Side-chain substitutions in a minibinder for protein Syd

The target was protein Syd from Tolumonas.

Target sequence: MADQVICALSDVFARWFAYQQQRGIQVCCPEDELRPSPCRYDAQHPERWKPWSRPEMSDLQNIASALECVFHPAIHAYYGHGYAGQITASFKGLAVTLVQPWNEEDFERLQQNLVAHVLMLRRLKLPITLFLATVSDESRVISLDNETGEVVLEQLGKKKRWVLADSLPAFLQRLSPLAQTAVTPAVPVNLPA

Starting binder sequence: MKSIEEIFREARSKGNFDEILEVLEEFLENSSPKEVVNFLEKMFEYLGPDGYVYFQIRLIRRF

Structure prediction before any mutation:
């Protein structure tokens, strides 16, 4: 499972960067972005970045233990692989932005945000999900179903969920890159009833 | 001096959750995972369903 997620995520990154190169776009952080990260690789061009893989994978076991919850293995790989900047892509016409930590400070904030997400679901007595990606509708999020490993579109605080893919690798494999400065969202996905 | 409970109560009554986000970041900056869980449980008890859904919308988009 972890190897499949890492491979699929690495493939998304590679396809995304090739897409920018083919369009003549240099992948950069915004000029006013000053946060340090191992993703920065060129002291002469500090605005340039690439995904950075940890020497040894991390995981989310610390917060899973604190929550007294068992996380689906896919999420440990998705967030424990390393760091990245903003990756925008299309899933069947829906513009998505993958959630990824930029550095260690972001990885800590991500953990706090995942704890909040799980606790919200517990208070609402909803099945546990773990968020993966954002969409233009701020009340919705793309998440991993913690029990089944399916990737779903959900509305925060609501029961209804739409299965997008049978697994995280399958979801990632179906992403089509968008330009780094994609200012126009893709056409909304027709959700099943 | 305002307690955390007073801050949450005022934020709920006034609909101003940005102050809660600032307090959360400062309180949780060096907290252990268990301390994070305990704090958020108390915060959510105070905010109620609409409050903690709204709060989660803001948290996810801070990246």
């Amino acid at each position: 499972m972890a190897d499949q997620v890492i491979c699929a995520l690495s493939d998304v990154f590679a396809r995304w960067f090739a897409y920018q190169q083919q369009r003549g776009i240099q992948v950069c952080c915004p000029e006013d972005e000053l946060r340090p990260s191992p993703c920065r690789y060129d002291a002469q061009h500090p605005e340039r970045w690439k995904p950075w893989s940890r020497p040894e994978m991390s995981d989310l076991q610390n917060i899973a233990s604190a929550l007294e919850c068992v996380f689906h293995p896919a999420i440990h790989a998705y967030y424990g692989h390393g760091y990245a900047g903003q990756i925008t892509a299309s899933f069947k016409g829906l513009a998505v932005t993958l959630v990824q930590p930029w550095n260690e400070e972001d990885f800590e904030r991500l953990q706090q945000n995942l704890v909040a997400h799980v606790l919200m679901l517990r208070r609402l007595k909803l099945p546990i999900t773990l968020f993966l990606a954002t969409v233009s509708d701020e009340s919705r999020v793309i998440s991993l179903d913690n029990e089944t490993g399916e990737v779903v579109l959900e509305q925060l605080g609501k029961k209804k969920r739409w299965v997008l893919a049978d697994s995280l690798p399958a979801f990632l494999q179906r992403l089509s890159p968008l330009a780094q400065t994609a200012v126009t969202p893709a056409v909304p996905v027709n959700l099943p009833a | 001096m305002k307690s955390i409970e007073e801050i949450f109560r005022e934020a709920r009554s006034k609909g101003n959750f940005d102050e809660i986000l600032e307090v959360l970041e400062e309180f949780l900056e060096n907290s252990s995972p268990k301390e994070v869980v305990n704090f958020l449980e108390k915060m959510f008890e105070y905010l109620g369903p609409d409050g903690y859904v709204y709060f989660q919308i803001r948290l996810i988009r801070r990246f």

All structures and outcomes described here were computed, not measured.

The first variant made two substitutions in the starting binder, the initial reference. Lys34Trp replaced a lysine that grazed target Ala66, and Leu40Pro a leucine resting on target Val115 and Ala116. Predicted binding was much weaker. No reliable pose emerged, plausibly because proline disrupted the binder's third helix.

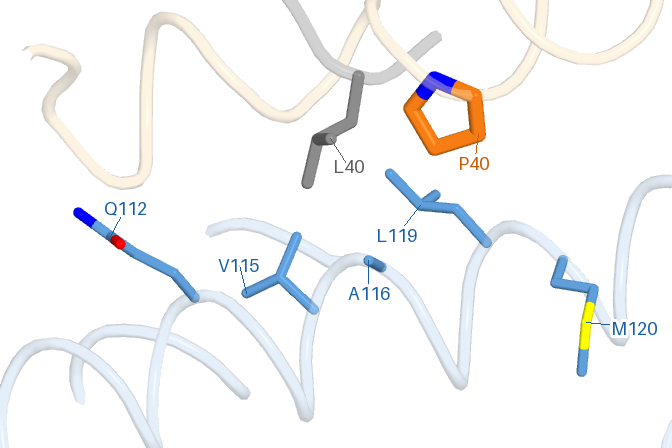
Leu40Pro beside target Val115 and Ala116, with the old side chain gray, the new one orange and target residues blue. Dashes in these pictures mark polar contacts in a single prediction; the text follows the consensus of the predictions, so the two can differ.

Phe44Val came with Gln56His. The phenylalanine had lain against target Ala116, Leu119, Met120 and Arg123, while the glutamine hydrogen-bonded to the target's Asn113 backbone and touched Ala116, His117 and Met120. This was a far poorer predicted binder. Its placement was uncertain, and valine may have been too small to cover the phenylalanine's patch.

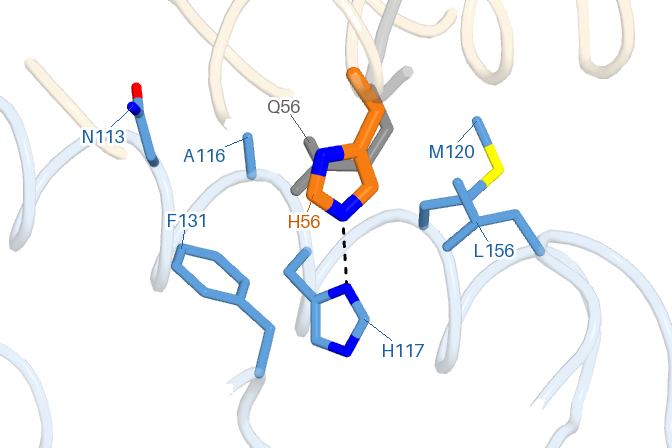
Gln56His near target Asn113, His117 and Met120.

Gln56His was next paired with Glu29Lys, at a position without steady target contact. The pair was predicted to impair binding. Histidine hydrogen-bonded to target His117 instead of Asn113, and binder Glu41 lost its salt bridge to target Arg123. The milder decline suggested that Phe44Val had contributed to the previous result.

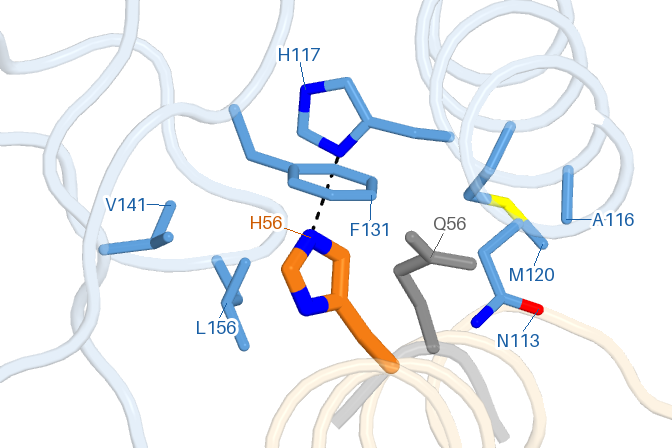
Gln56His among target Asn113, His117 and Leu156.

Glu45Ala, Val53Leu and Ile57Ala altered residues that had respectively brushed target Arg123, touched target Met120 and Leu156, and covered target Glu138, Ser139 and Leu156. The variant was inferior by the score. Leucine additionally reached target Gly157, but both alanines made little contact and binder Glu41 lost its salt bridge, which probably outweighed the gain.

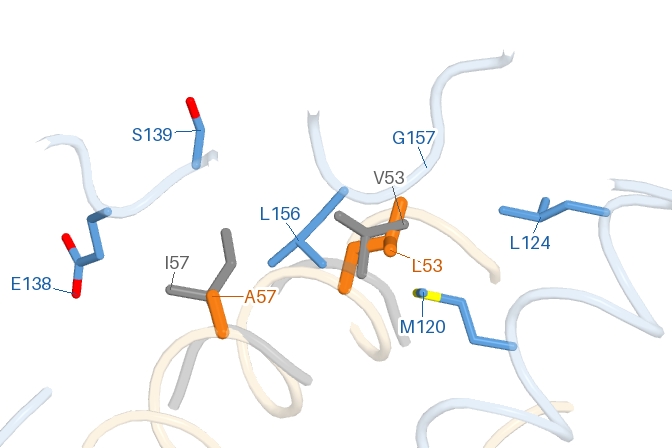
Val53Leu and Ile57Ala near target Met120, Glu138 and Leu156.

Another variant combined Pro33Tyr, Tyr52Asn and Ile60Val. On the target, the proline had contacted Asn62 and Ile63, the tyrosine Met120, Arg123 and Leu124, and the isoleucine Phe131, Val141 and Leu156. The combination was computed to be highly unfavorable. With three packing sites altered and no dependable pose, the cause remained unresolved.

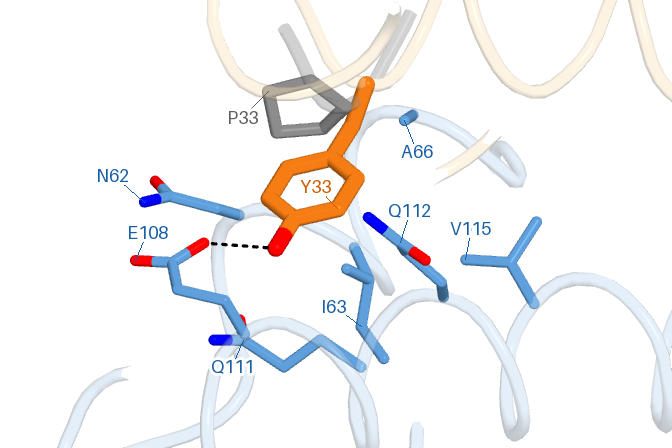
Pro33Tyr beside target Asn62 and Ile63.

Leu59Ile, Ile60Arg and Arg61Leu changed consecutive residues of the binder's fourth helix. Besides the isoleucine's nonpolar contacts, this stretch had hydrogen-bonded to target Asn113 through the leucine's backbone, and to the backbone of target Val135 and Asp137 through the arginine. Predicted binding fell sharply. Those bonds disappeared, and the new arginine left the nonpolar patch for target Glu138. The combined losses were a likely cause.

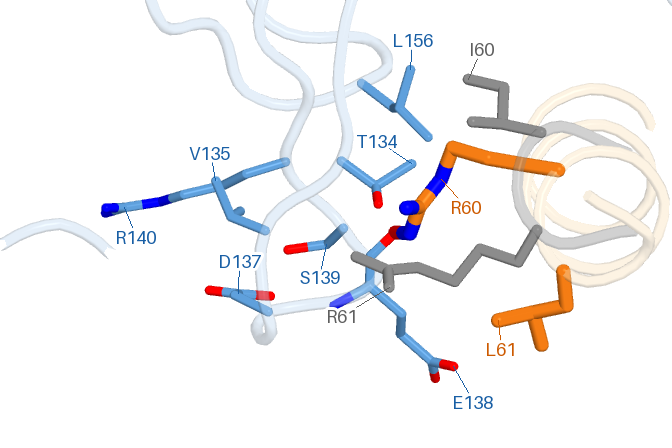
Ile60Arg and Arg61Leu near target Val135, Asp137 and Glu138.

Phe44Met, Ile57Phe and Ile60Val exchanged nonpolar residues that had covered the target around Met120, Ser139 and Phe131, respectively. The result was a much poorer predicted binder. Methionine no longer reached target Ala116 or Met120, phenylalanine lost target Glu138, and valine retained only target Phe131. Shape seemed to matter as well as hydrophobicity.

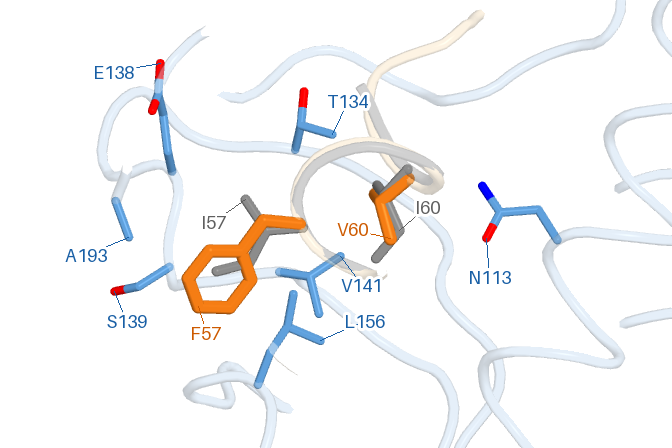
Ile60Val and Ile57Phe near target Ser139, Val141 and Leu156.

Val36Ala shortened a side chain touching target Gln112 and Val115, while Phe44Arg replaced the ring lying between target Ala116 and Arg123. Together they were predicted to impair binding severely. No trustworthy pose was found, although a positive charge beside target Arg123 might have been repelled.

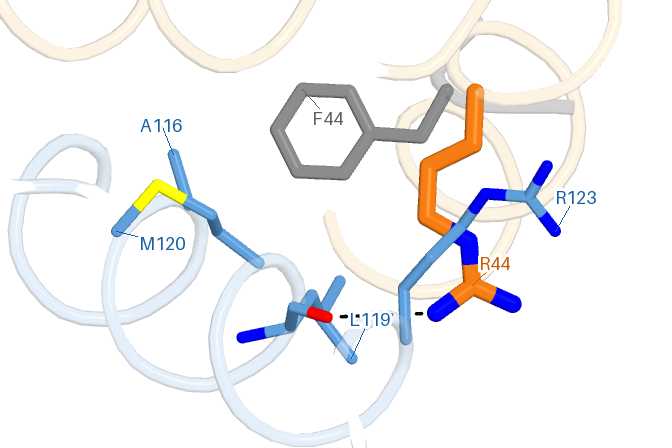
Phe44Arg beside target Leu119, Met120 and Arg123.

Leu28Phe, Leu40Gln and Gln56Glu followed. The first leucine had touched target Gln112 and bonded to it through its own backbone, the second had rested on target Val115 and Ala116, and the glutamine had bonded to target Asn113. By the score, this variant was far inferior. Its pose was unresolved, but burying polar or charged groups against a largely nonpolar helix face could have been costly.

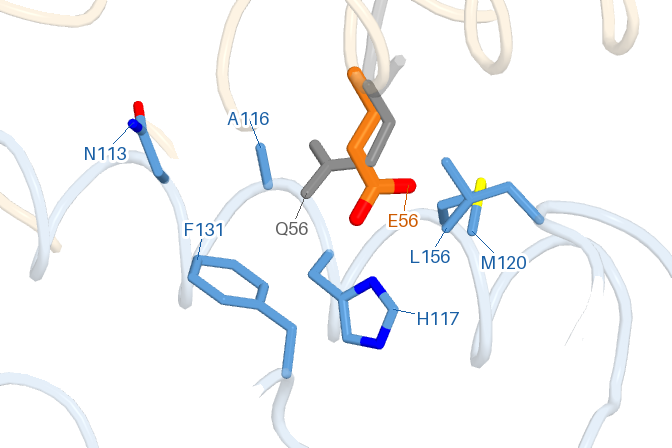
Gln56Glu near target Asn113, Ala116 and His117.

Tyr52Thr and Gln56Ala shortened two side chains that flanked target Met120 and reached, respectively, target Leu124 and Asn113. Predicted binding was essentially unchanged, and the reference stayed. Each new residue touched only target Met120, while binder Val37 gained target Leu119. The contacts did not explain why the losses cost so little.

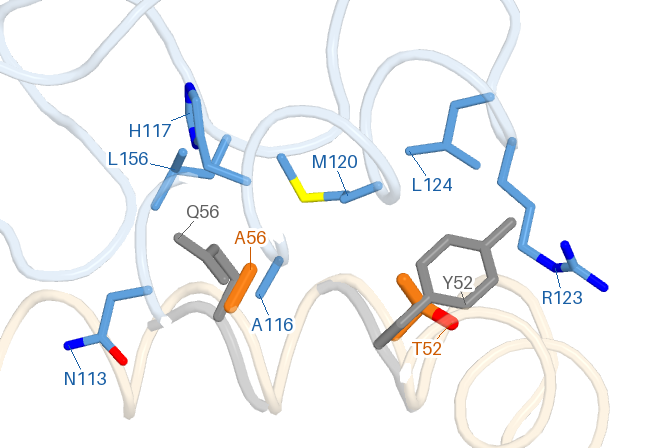
Gln56Ala and Tyr52Thr around target Met120.

Glu45Asp, at a residue skimming target Arg123, accompanied Ile60Arg, at the contact with target Phe131, Val141 and Leu156. The pair was computed to be roughly neutral and was not kept. The binder shifted, aspartate formed a salt bridge with target Arg123, and arginine lay against target Thr134. Arginine could therefore be tolerated here, perhaps because new contacts compensated.

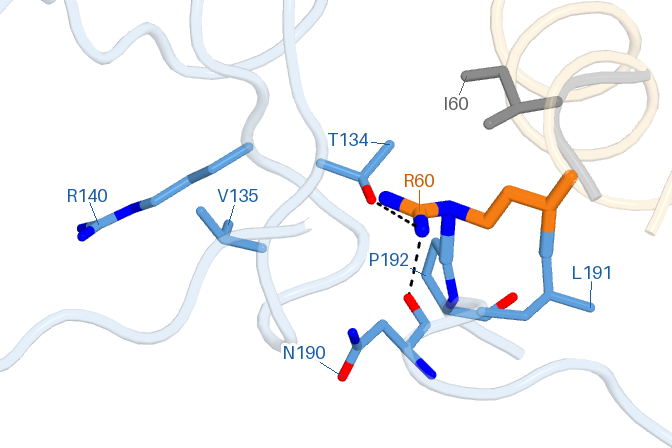
Ile60Arg near target Thr134, with the old binder laid onto the new pose.

Leu28Gln, Phe44Met and Gln56Trp replaced the leucine on target Gln112, the phenylalanine spanning target Ala116 to Arg123, and the glutamine bonded to target Asn113. Predicted binding was far weaker. No pose could be assigned with confidence. Tryptophan may have been too bulky for a site where alanine had been tolerated, and methionine may again have covered less than the ring it replaced.

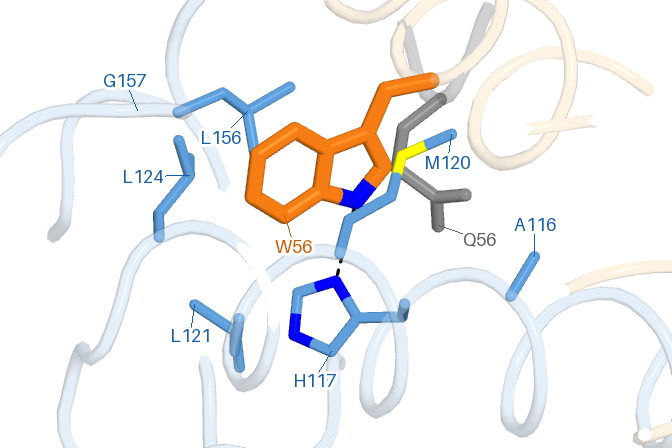
Gln56Trp near target Ala116, His117 and Met120.

Arg12Tyr, Glu45Asp and Arg61Gln were then combined. The first arginine had no steady target contact, the glutamate had skimmed target Arg123, and the second arginine had bonded to the target's Val135 and Asp137 backbone. This was a better predicted binder and became the reference. Aspartate again paired with target Arg123, glutamine rested on target Glu138, and tyrosine made no lasting contact. The salt bridge plausibly helped, though no substitution was tested alone.

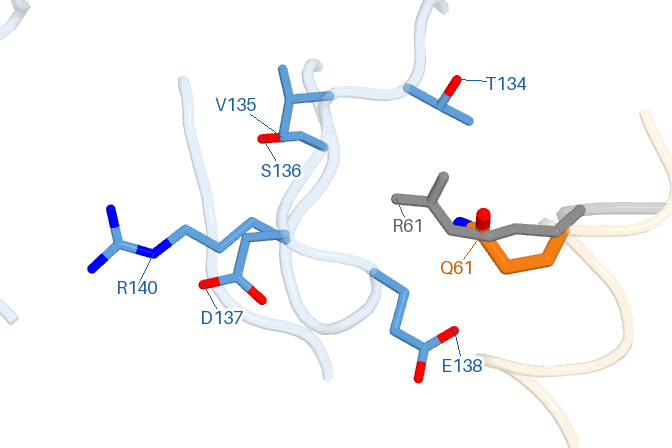
Arg61Gln near target Val135, Asp137 and Glu138.

Phe44Tyr and Phe63Leu were made in this new reference. There, the first phenylalanine lay against target Met120 and Arg123, and the second, at the binder's C-terminus, touched target Val99, Asp106, Leu110 and Asn113. The pair was predicted to improve binding, and this variant became the reference. Tyrosine kept both contacts, reached target Leu119 and hydrogen-bonded to the backbone of target Ala116. Leucine gave up target Asp106 and Leu110 but gained target Phe131. Adding a hydroxyl while preserving the ring may have helped, as may leucine's different fit, but their shares could not be separated.

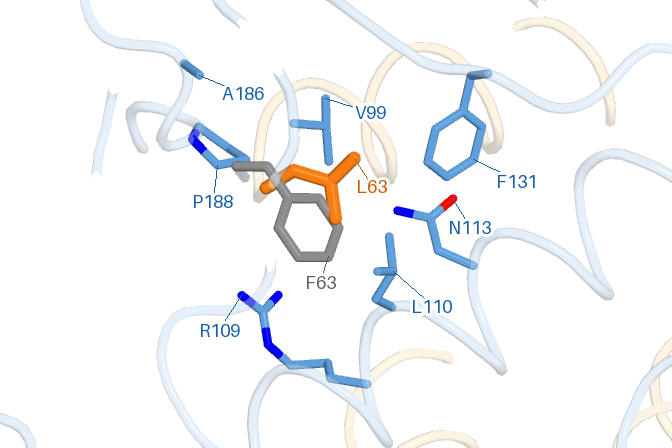
Phe63Leu among target Val99, Asn113 and Phe131.

Leu28Ile, Leu40Val and Ile57Leu changed aliphatic residues that touched, respectively, target Gln112, target Ala116 and Leu119, and target Glu138, Ser139 and Leu156. These substitutions were computed to be strongly unfavorable, and the reference stood. The variant had no reliable pose. Isoleucine and valine branch close to the backbone and suit helices less well than leucine, so even these conservative exchanges might have disturbed the packing.

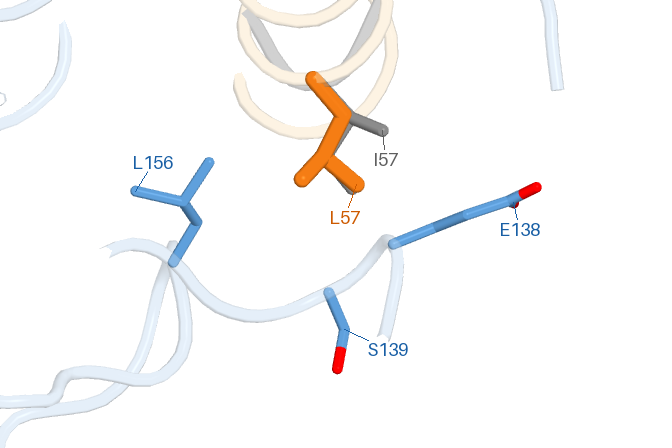
Ile57Leu beside target Glu138, Ser139 and Leu156.

The best design overall carried Arg12Tyr, Phe44Tyr, Glu45Asp, Arg61Gln and Phe63Leu. It was a far better predicted binder than the starting design, and its interface was modelled with confidence.

Final binder sequence: MKSIEEIFREAYSKGNFDEILEVLEEFLENSSPKEVVNFLEKMYDYLGPDGYVYFQIRLIQRL

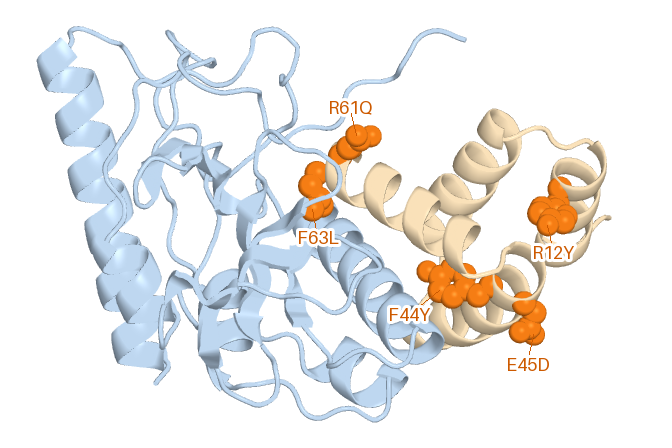
The final complex, with the target pale blue, the binder pale orange and side chains that differ from the start as orange spheres.

The predictions favored a binder whose third and fourth helices covered the target helix running from Gln112 to Leu124. They favored leucine at binder positions 28 and 40, against target Gln112, Ala116 and Leu119, and an aromatic ring at 44, best of all tyrosine bonding to the target's Ala116 backbone. The acidic binder residues Glu41 and Asp45 paired with target Arg123. Binder Ile57, Ile60 and Leu63 covered the nonpolar patch around target Phe131, Val141 and Leu156, while binder Gln56 and Gln61 bonded to target Asn113 and Glu138.

The predictions disfavored variants with proline, glutamine or valine at binder position 40, a nonaromatic residue at 44, histidine, glutamate or tryptophan at 56, or any tested replacement of Leu28 or Ile57. Smaller side chains at 52 and 56 were tolerated together. Because substitutions always came in groups, these preferences remained inferences about individual positions.